The target is the FimD/PapC C-terminal domain-containing protein from Enterobacter agglomerans, possibly a single domain of it.

Target sequence: MPTAGAIIPVKFKIRVGAKAIITLLQPDSTKVPFGSVVRISSDSGNEGIVDNDGKVYMSGLPPEGNLTVIGKTQSLKCPYHLIKNDEAHGLNFFTAKCK

Starting antibody Fv, numbered sequentially along each chain (H: heavy, L: light; target residues carry no prefix): VH: EVQLVESGGGLVQPKGSLKLSCAASGFTSSNDAGNWVRQAPGKGLEWVARIAGELENYATYYADSVKDRFTISRDDSQSMLYLQMNNLKTEDTAMYYCVRQPVIEGEGYTIEDGFYWGQGTLVTVSA VL: DIQMTQSTSSLSASLGDRVTISCRASQDVFQALNWYQQKPDGTVKVLIYYANRLQSGVPSRFSGSGSGTDYSLTISNLEQEDIATYFCQQVFREPLTFGGGTKLEIK

Computed backbone of the complex, before any changes:
């Protein structure tokens, strides 16, 4: 059915934000375990997996917010704030400590 | 202005010990990483050790070639980085460089700039 | 461990030339790769950090590029002062390994 002049609402999941390699630390300052699933708290469909060095690749990061490390018994909340906004250079590198 | 100055190099016999120091200025964070890099005569660059900052509980990392013989440490109150070298071998003969990367603190820390190098200090291990 | 390979150990070029020095990692280093210049007197300076970020005070004729396992340093309009050995280093995961270096000579 042609709907010339009508706007059909389409819901897009557009991830606007920074790209980063993040080192995640547990509250005791040890690295978050290999294989842990990490979500951007404001965008639960945006996930990464922690490598064997506590690092995770994430894209679509807002300038500040929280990452959530999904645990079997409890989840960790990892606040962050991108202090140096180098989006012209692409990939950011930072360390965040979870609570 | 960032500046790194190494000291403590010299001539030492095999199985001896030596402690290198690196004085830093222009680093304001306890989370600035500290590294030692060495270059044997006529050879390439070799990473030796790294010490992380306060947020990472000053975790240390070593090249396999120096593990259990060398100890990296830091004193943030004096802006110093150290390398204690024990049980030295002739293959440890090299120019030793202090190398550090500044960070910006916030909710954690992030990279501020690239790596800064000192001028190096020479260690000669010879019988 | 991540091995870094600079397949060209020595390179000759003329003043004003554009040269490219290559560096390959044995696995993805996610652009956590630095380029250093070592002058003949042993002085080392960072030129490029994190693949493509120009260090403050370094001339814009130096540039870096690459991703994944393949990285390059490009020097445009070669000058006499560019006589040096150039090293790459991955800074993604310990041990923070260096490439073997590329010695640049001006003919």
């Amino acid at each position: 059915m042609p709907t010339a002049g009508a706007i059909i609402p389409v819901k897009f999941k557009i991830r606007v934000g920074a790209k980063a390699i993040i080192t995640l630390l547990q509250p005791d300052s040890t690295k978050v375990p290999f294989g842990s699933v990490v979500r951007i708290s404001s965008d639960s469909g945006n996930e990464g997996i922690v490598d064997n060095d506590g690092k995770v690749y994430m894209s679509g990061l807002p300038p500040e917010g929280n990452l959530t490390v999904i645990g079997k018994t409890q989840s960790l909340k990892c606040p962050y704030h991108l202090i140096k906004n180098d989006e012209a250079h692409g990939l950011n590198f930072f360390t965040a400590k979870c609570k | 202005e960032v500046q790194l100055v190494e000291s403590g190099g010299g001539l030492v016999q095999p199985k001896g010990s030596l402690k290198l120091s690196c004085a830093a200025s222009g680093f304001t964070s306890s989370n600035d990483a500290g590294n030692w890099v060495r270059q044997a005569p006529g050879k390439g660059l070799e990473w030796v050790a790294r010490i992380a900052g306060e947020l990472e509980n000053y975790a240390t990392y070593y090249a396999d070639s120096v593990k259990d013989r060398f100890t990296i440490s830091r004193d943030d109150s004096q802006s110093m980085l150290y390398l204690q070298m024990n049980n030295l071998k002739t293959e440890d003969t090299a120019m030793y460089y202090c190398v550090r990367q500044p960070v910006i603190e916030g909710e954690g820390y992030t990279i501020e700039d690239g790596f800064y190098w000192g001028q190096g200090t020479l260690v000669t291990v010879s019988a | 461990d991540i091995q870094m390979t600079q397949s060209t150990s020595s390179l000759s070029a003329s003043l004003g030339d554009r040269v490219t020095i290559s560096c390959r990692a044995s696995q993805d280093v996610f652009q956590a790769l630095n380029w250093y210049q070592q002058k003949p007197d042993g002085t080392v300076k960072v030129l490029i950090y994190y693949a493509n970020r120009l260090q403050s005070g370094v001339p814009s004729r130096f540039s870096g590029s690459g991703s994944g396992t393949d990285y390059s340093l490009t020097i445009s309009n070669l000058e006499q002062e560019d006589i040096a050995t150039y090293f790459c280093q991955q800074v993604f995961r310990e041990p923070l390994t260096f490439g073997g270096g590329t010695k640049l000579e001006i003919k």

All structures and binding outcomes here are computed predictions, and none comes from an assay.

The first mutant is L:A32V + L:F92D. In the starting design, which serves as the baseline, L:A32 in CDR-L1 rests against target F93, and L:F92 in CDR-L3 lies against K55. The mutant ranks worse. It has no reliable modelled pose, so its contacts cannot be read. Valine may crowd F93, or aspartate may be a poor substitute for a ring so near the acidic D51.

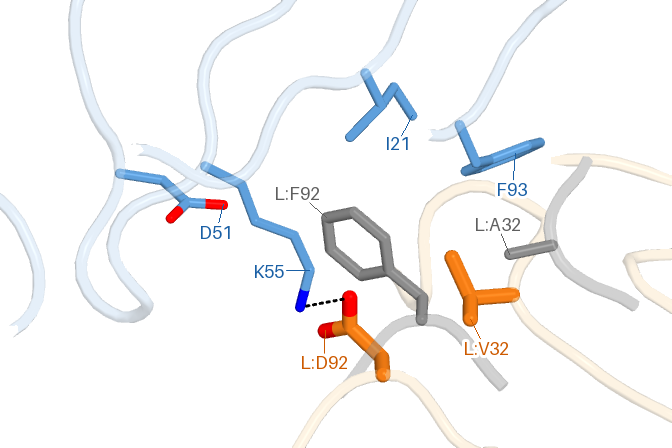
L:A32V + L:F92D near I21, D51, K55 and F93, with old side chains gray, new ones orange and target residues blue. The close-ups each come from a single predicted structure, whose polar contacts are dashed; the discussion ignores those that don't recur across predictions.

Next comes H:N57G + H:Y109R. H:N57 in CDR-H2 only grazes S29, while H:Y109 in CDR-H3 leans on T95 and hydrogen-bonds to it, including backbone to backbone. Predicted binding is greatly reduced, and the model cannot place the antibody with confidence. Arginine puts a flexible, charged chain where an aromatic ring sat, and glycine may loosen CDR-H2. Either could contribute.

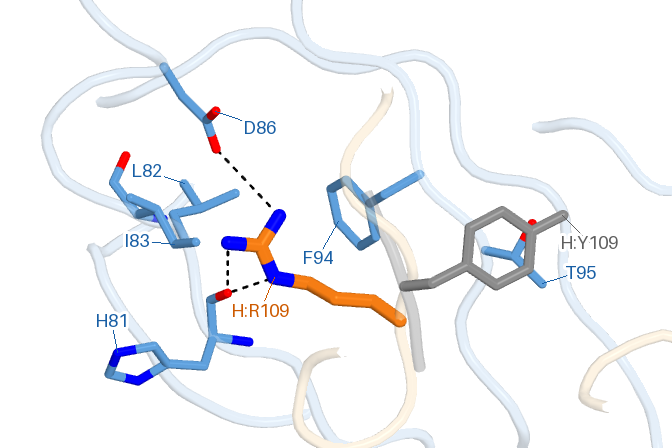
H:Y109R with target H81, L82, I83, D86, F94 and T95.

H:G106K + H:Y109V replaces the same T95-binding tyrosine, along with a CDR-H3 glycine that brushes I83. Predicted affinity decreases, and the pose is uncertain. Valine lacks the reach and hydroxyl of tyrosine, and lysine may restrict a backbone turn that glycine allows.

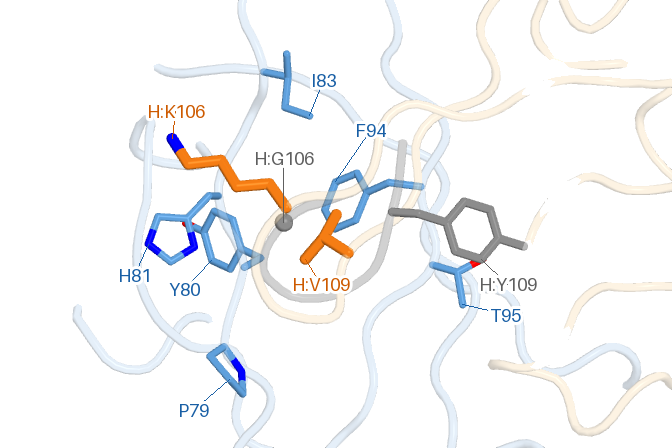
H:G106K + H:Y109V among target P79, Y80, H81, I83, F94 and T95.

H:G106L + L:R53T again changes the glycine beside I83, this time with a CDR-L2 arginine that lies against H89 and hydrogen-bonds to the backbone of L91. This mutant ranks worse, with no dependable pose. Threonine is probably too short to reach L91. Both mutants lacking H:G106 fare poorly, which hints that the loop needs glycine, although each carries a second mutation.

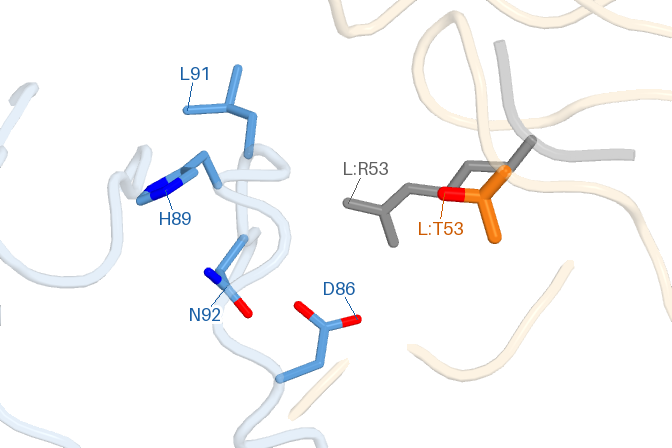
L:R53T beside target D86, H89, L91 and N92.

In H:E56V + L:Y50I, the outgoing CDR-H2 glutamate contacts L25 and the outgoing CDR-L2 tyrosine contacts F93. Predicted binding is essentially unchanged. H:V56 still meets L25, and L:I50 touches both L91 and F93, so aliphatic side chains seem able to serve these hydrophobic spots. CDR-H3 also shifts: H:Y109 loses its hydrogen bonds to T95 and reaches Y80, while H:G108 pairs with the K97 backbone. The mutations are not kept.

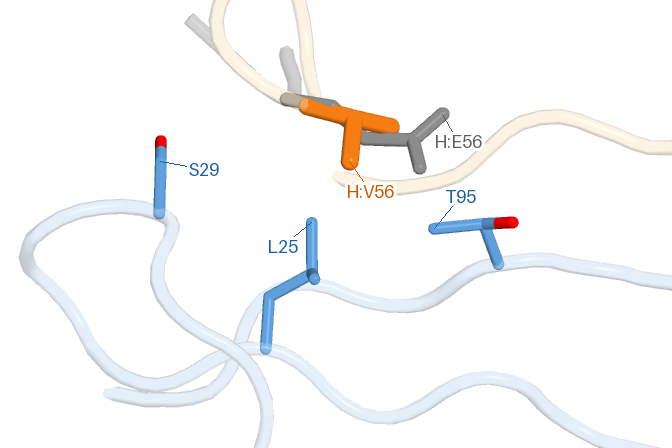
H:E56V with target L25, S29 and T95.

The single mutation H:L55N alters a CDR-H2 leucine that sits against L25 and K97 and makes a backbone hydrogen bond to S29. Predicted affinity falls, and no trustworthy pose emerges. Asparagine is close to leucine in size and could in principle keep the backbone bond. The likely loss is nonpolar contact with L25 and the hydrocarbon stem of K97.

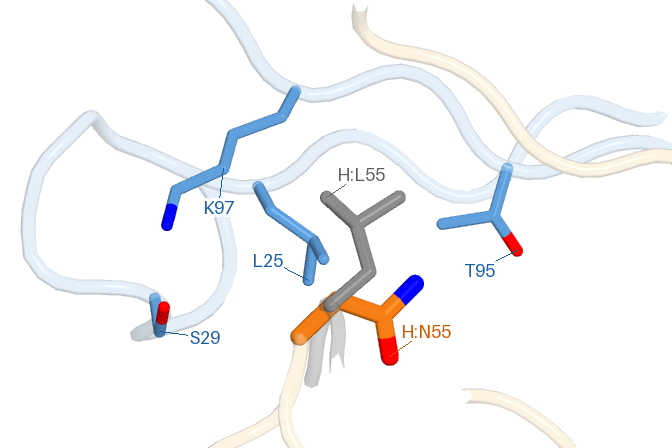
H:L55N near target L25, S29, T95 and K97.

H:E107S + L:R53S shortens a CDR-H3 glutamate lying along P79 and Y80, and the arginine that contacts H89 and the L91 backbone. The mutant ranks about level with the baseline. H:S107 makes no lasting contact, while L:S53 touches H89 and hydrogen-bonds to it. H:Y109 leaves T95 for Y80 and the H81 backbone, and H:G108 pairs with K97. Gains and losses may cancel. Since a short residue is tolerated at L:53 here, suspicion for the earlier H:G106L + L:R53T result leans toward the glycine replacement.

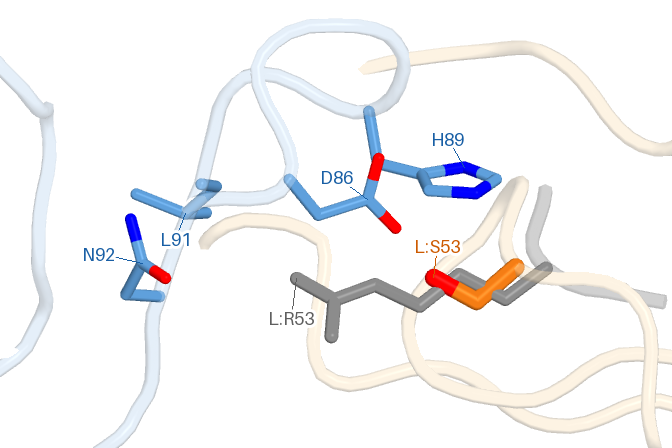
L:R53S beside target D86, H89, L91 and N92.

L:F92N removes the ring that lies against K55. Predicted affinity stays about the same. L:N92 makes a backbone hydrogen bond to K55, while the hydrogen bond from framework H:Y61 to K31 and the contact of L:A32 with F93 disappear. An aromatic residue therefore appears optional at L:92. The starting design remains the baseline.

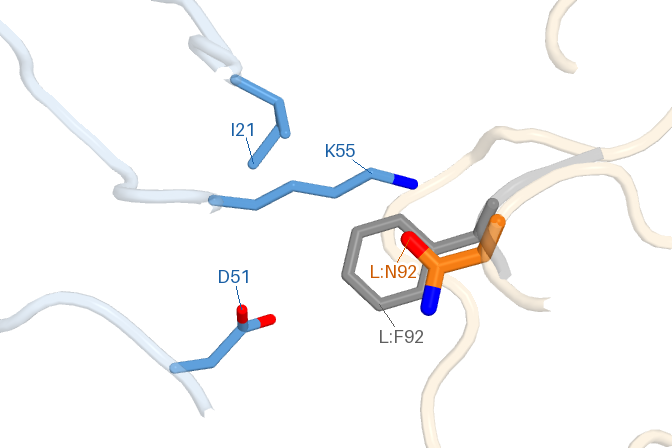
L:F92N with target I21, D51 and K55.

H:Y109R is now tested alone, replacing the tyrosine that rests on T95 and hydrogen-bonds to it. Predicted binding is reduced, and the placement is unreliable. This isolates a cost at H:109, plausibly the loss of a broad, uncharged ring against the target's strands. The drop is smaller than with H:N57G + H:Y109R, suggesting that the glycine added a penalty of its own in that pair.

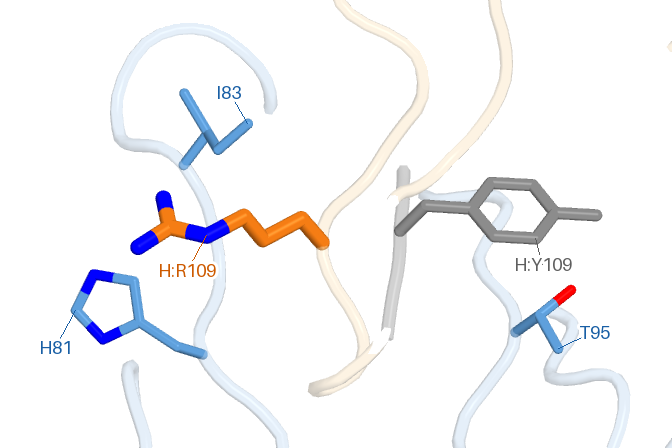
H:Y109R near target H81, I83 and T95.

L:Y50M + L:R93Y changes the tyrosine on target F93 and a CDR-L3 arginine that forms a salt bridge with D51 and a hydrogen bond with target N52. The pair ranks worse and yields no convincing pose. Tyrosine cannot supply the positive charge that suits the acidic stretch from D51 to D53. Because isoleucine was tolerated at L:50, the arginine is the likelier loss, though this is not isolated.

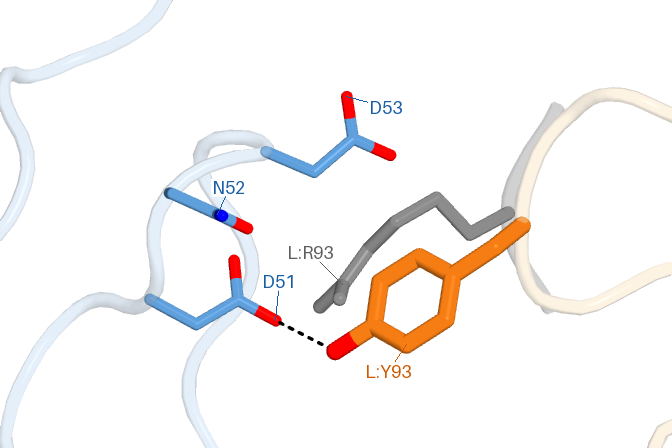
L:R93Y facing target D51, N52 and D53.

H:L55E puts an acid in place of the leucine that contacts L25, K97 and S29. Predicted affinity decreases sharply, leaving the pose unresolved. A salt bridge to K97 might look possible, but any such benefit does not show in the outcome. Together with H:L55N, this points to a site that prefers a hydrophobic side chain and tolerates a negative charge even less than a neutral amide.

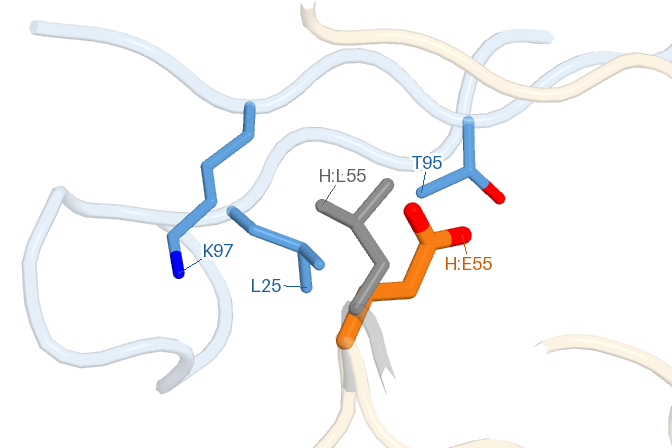
H:L55E with target L25, T95 and K97.

L:N52D + L:R53K changes neighbouring CDR-L2 residues. The asparagine is only marginally in contact with H89, and the arginine lies against H89 while bonding to the L91 backbone. Predicted binding is improved, and this mutant becomes the baseline. L:K53 keeps the L91 bond without resting on H89, and L:D52 has no persistent target contact. H:G108 pairs with K97, H:E107 leaves Y80, and H:Y109 trades its T95 hydrogen bonds for contact with Y80 and a bond to the H81 backbone. Similar shifts appeared in mutants that ranked no better, so the contacts do not fully explain the gain.

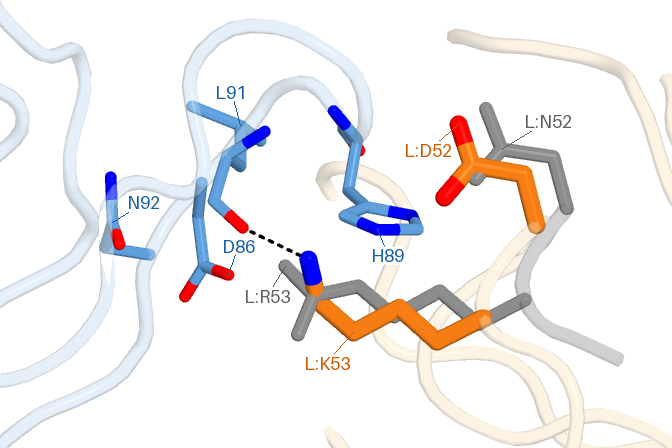
L:N52D + L:R53K near target D86, H89, L91 and N92.

On this baseline, L:F30I + L:Y50D replaces the CDR-L1 ring that touches I21 and the CDR-L2 ring that touches F93. The mutant ranks far worse, and its position on the target is uncertain. Aspartate against F93 probably pays to shed water without finding a partner, unlike the isoleucine tolerated there earlier. Reduced coverage of I21 may add to the cost.

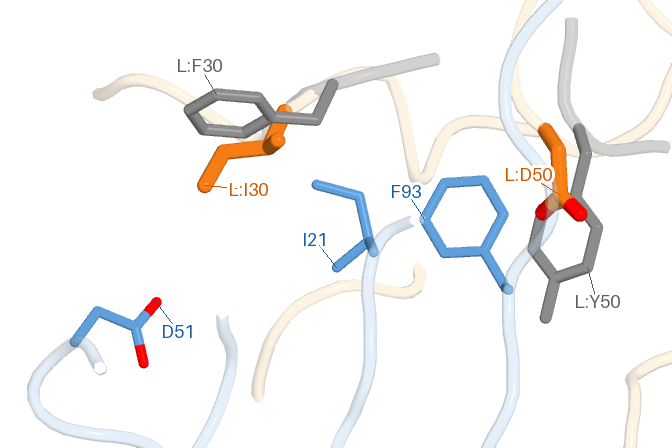
L:F30I + L:Y50D with target I21, D51 and F93.

H:E107Y + H:D113E acts on CDR-H3, where H:E107 now only skims P79 and H:D113 forms a salt bridge with K84. Predicted binding is about unchanged. H:Y107 spreads over P79, Y80 and H81, and L:K53 gains a hydrogen bond to the H89 backbone, but H:E113 holds no stable contact. The added surface may offset the lost bridge, or neither may matter much. The baseline stays.

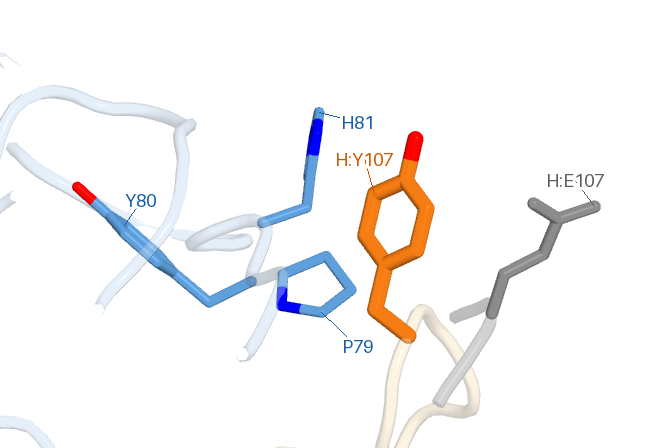
H:E107Y alongside target P79, Y80 and H81.

H:L55I + H:E56D makes conservative changes in CDR-H2. In the baseline, H:L55 contacts K97 and bonds through its backbone to S29, and H:E56 lies against L25 and T95. Predicted affinity drops steeply, with no well-defined pose. Isoleucine branches next to the backbone and may not fit where leucine does. Aspartate offers less hydrocarbon than glutamate and may draw the charge closer to L25. Their shares cannot be separated.

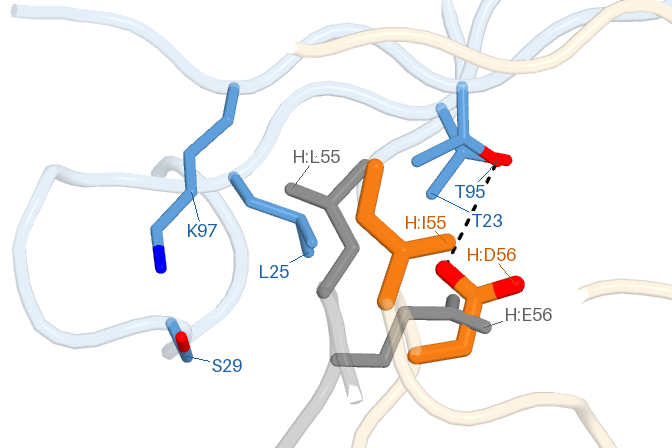
H:L55I + H:E56D near target T23, L25, S29, T95 and K97.

H:D113R reverses the charge of the aspartate that pairs with K84. The mutant ranks better and is carried forward as the baseline. H:R113 makes only light contact with I83 and D86, too little to explain the gain by itself. A long cation may suit the region around D86, and it would also offset the acidic residues of CDR-H3. The K84 salt bridge appears dispensable.

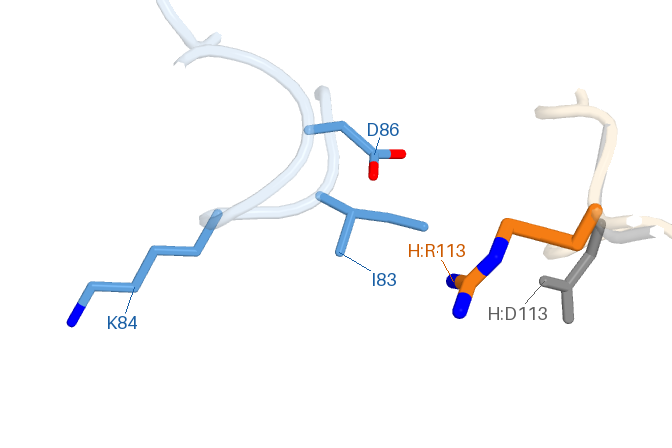
H:D113R with target I83, K84 and D86.

H:E56Q + L:F30Y changes the glutamate against L25 and the phenylalanine against I21. Predicted affinity increases, and both mutations are kept. H:Q56 still contacts L25 and L:Y30 still contacts I21, so no new partner accounts for the result. Glutamine keeps the length while removing a charge beside a hydrophobic residue, and tyrosine keeps the ring while adding a hydroxyl. Either could be responsible.

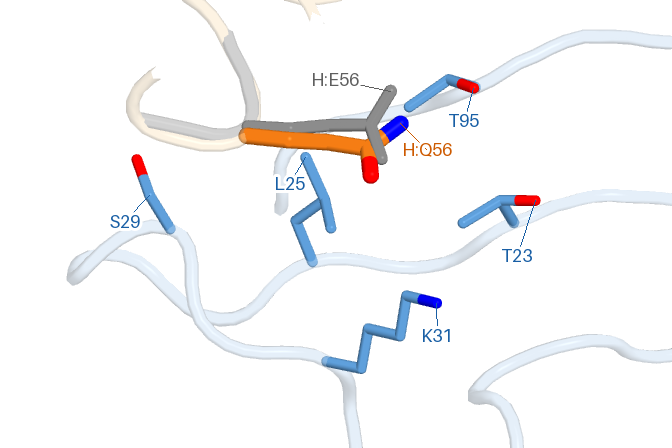
H:E56Q near target T23, L25, S29, K31 and T95.

This last baseline is the best design overall. It carries H:E56Q + H:D113R + L:F30Y + L:N52D + L:R53K and ranks far better than the start, with moderate confidence in its predicted interface.

Final sequence: VH: EVQLVESGGGLVQPKGSLKLSCAASGFTSSNDAGNWVRQAPGKGLEWVARIAGELQNYATYYADSVKDRFTISRDDSQSMLYLQMNNLKTEDTAMYYCVRQPVIEGEGYTIERGFYWGQGTLVTVSA VL: DIQMTQSTSSLSASLGDRVTISCRASQDVYQALNWYQQKPDGTVKVLIYYADKLQSGVPSRFSGSGSGTDYSLTISNLEQEDIATYFCQQVFREPLTFGGGTKLEIK

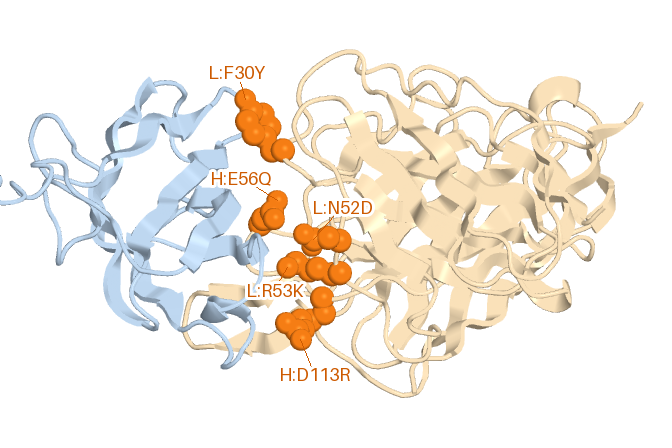
The whole final complex, with the target pale blue, the binder pale orange and side chains that differ from the start as orange spheres.

For this target, the predictions favor a CDR-H3 that runs along the strand from F93 to K97. In the final model, H:G108, H:T110 and H:E112 pair backbone to backbone with K97, T95 and F93, respectively. H:Y109 covers Y80, H81 and A96, H:I111 meets L82, I83 and F94, and H:I104 adds contact with I83. Tyrosine is preferred to arginine at H:109, and glycine is the safer choice at H:106.

Around this strand, the predictions favor uncharged side chains on hydrophobic patches: leucine at H:55 by K97, glutamine at H:56 on L25, a ring at L:30 on I21, and tyrosine or perhaps isoleucine at L:50 on F93. Long cations suit the edges. H:R113 forms a salt bridge with D86 in the final model, L:R93 pairs with D51, and L:K53, introduced together with L:D52, bonds to the L91 backbone. H:107 and L:92 appear more permissive, and L:E94 remains close to the like-charged D53, an untested place for change.

The clearest changes to avoid are asparagine or glutamate at H:55 and arginine at H:109, each of which reduces predicted binding alone. Evidence from paired mutations also argues against aspartate at L:50, loss of the charge at L:93, and isoleucine at H:55 combined with aspartate at H:56.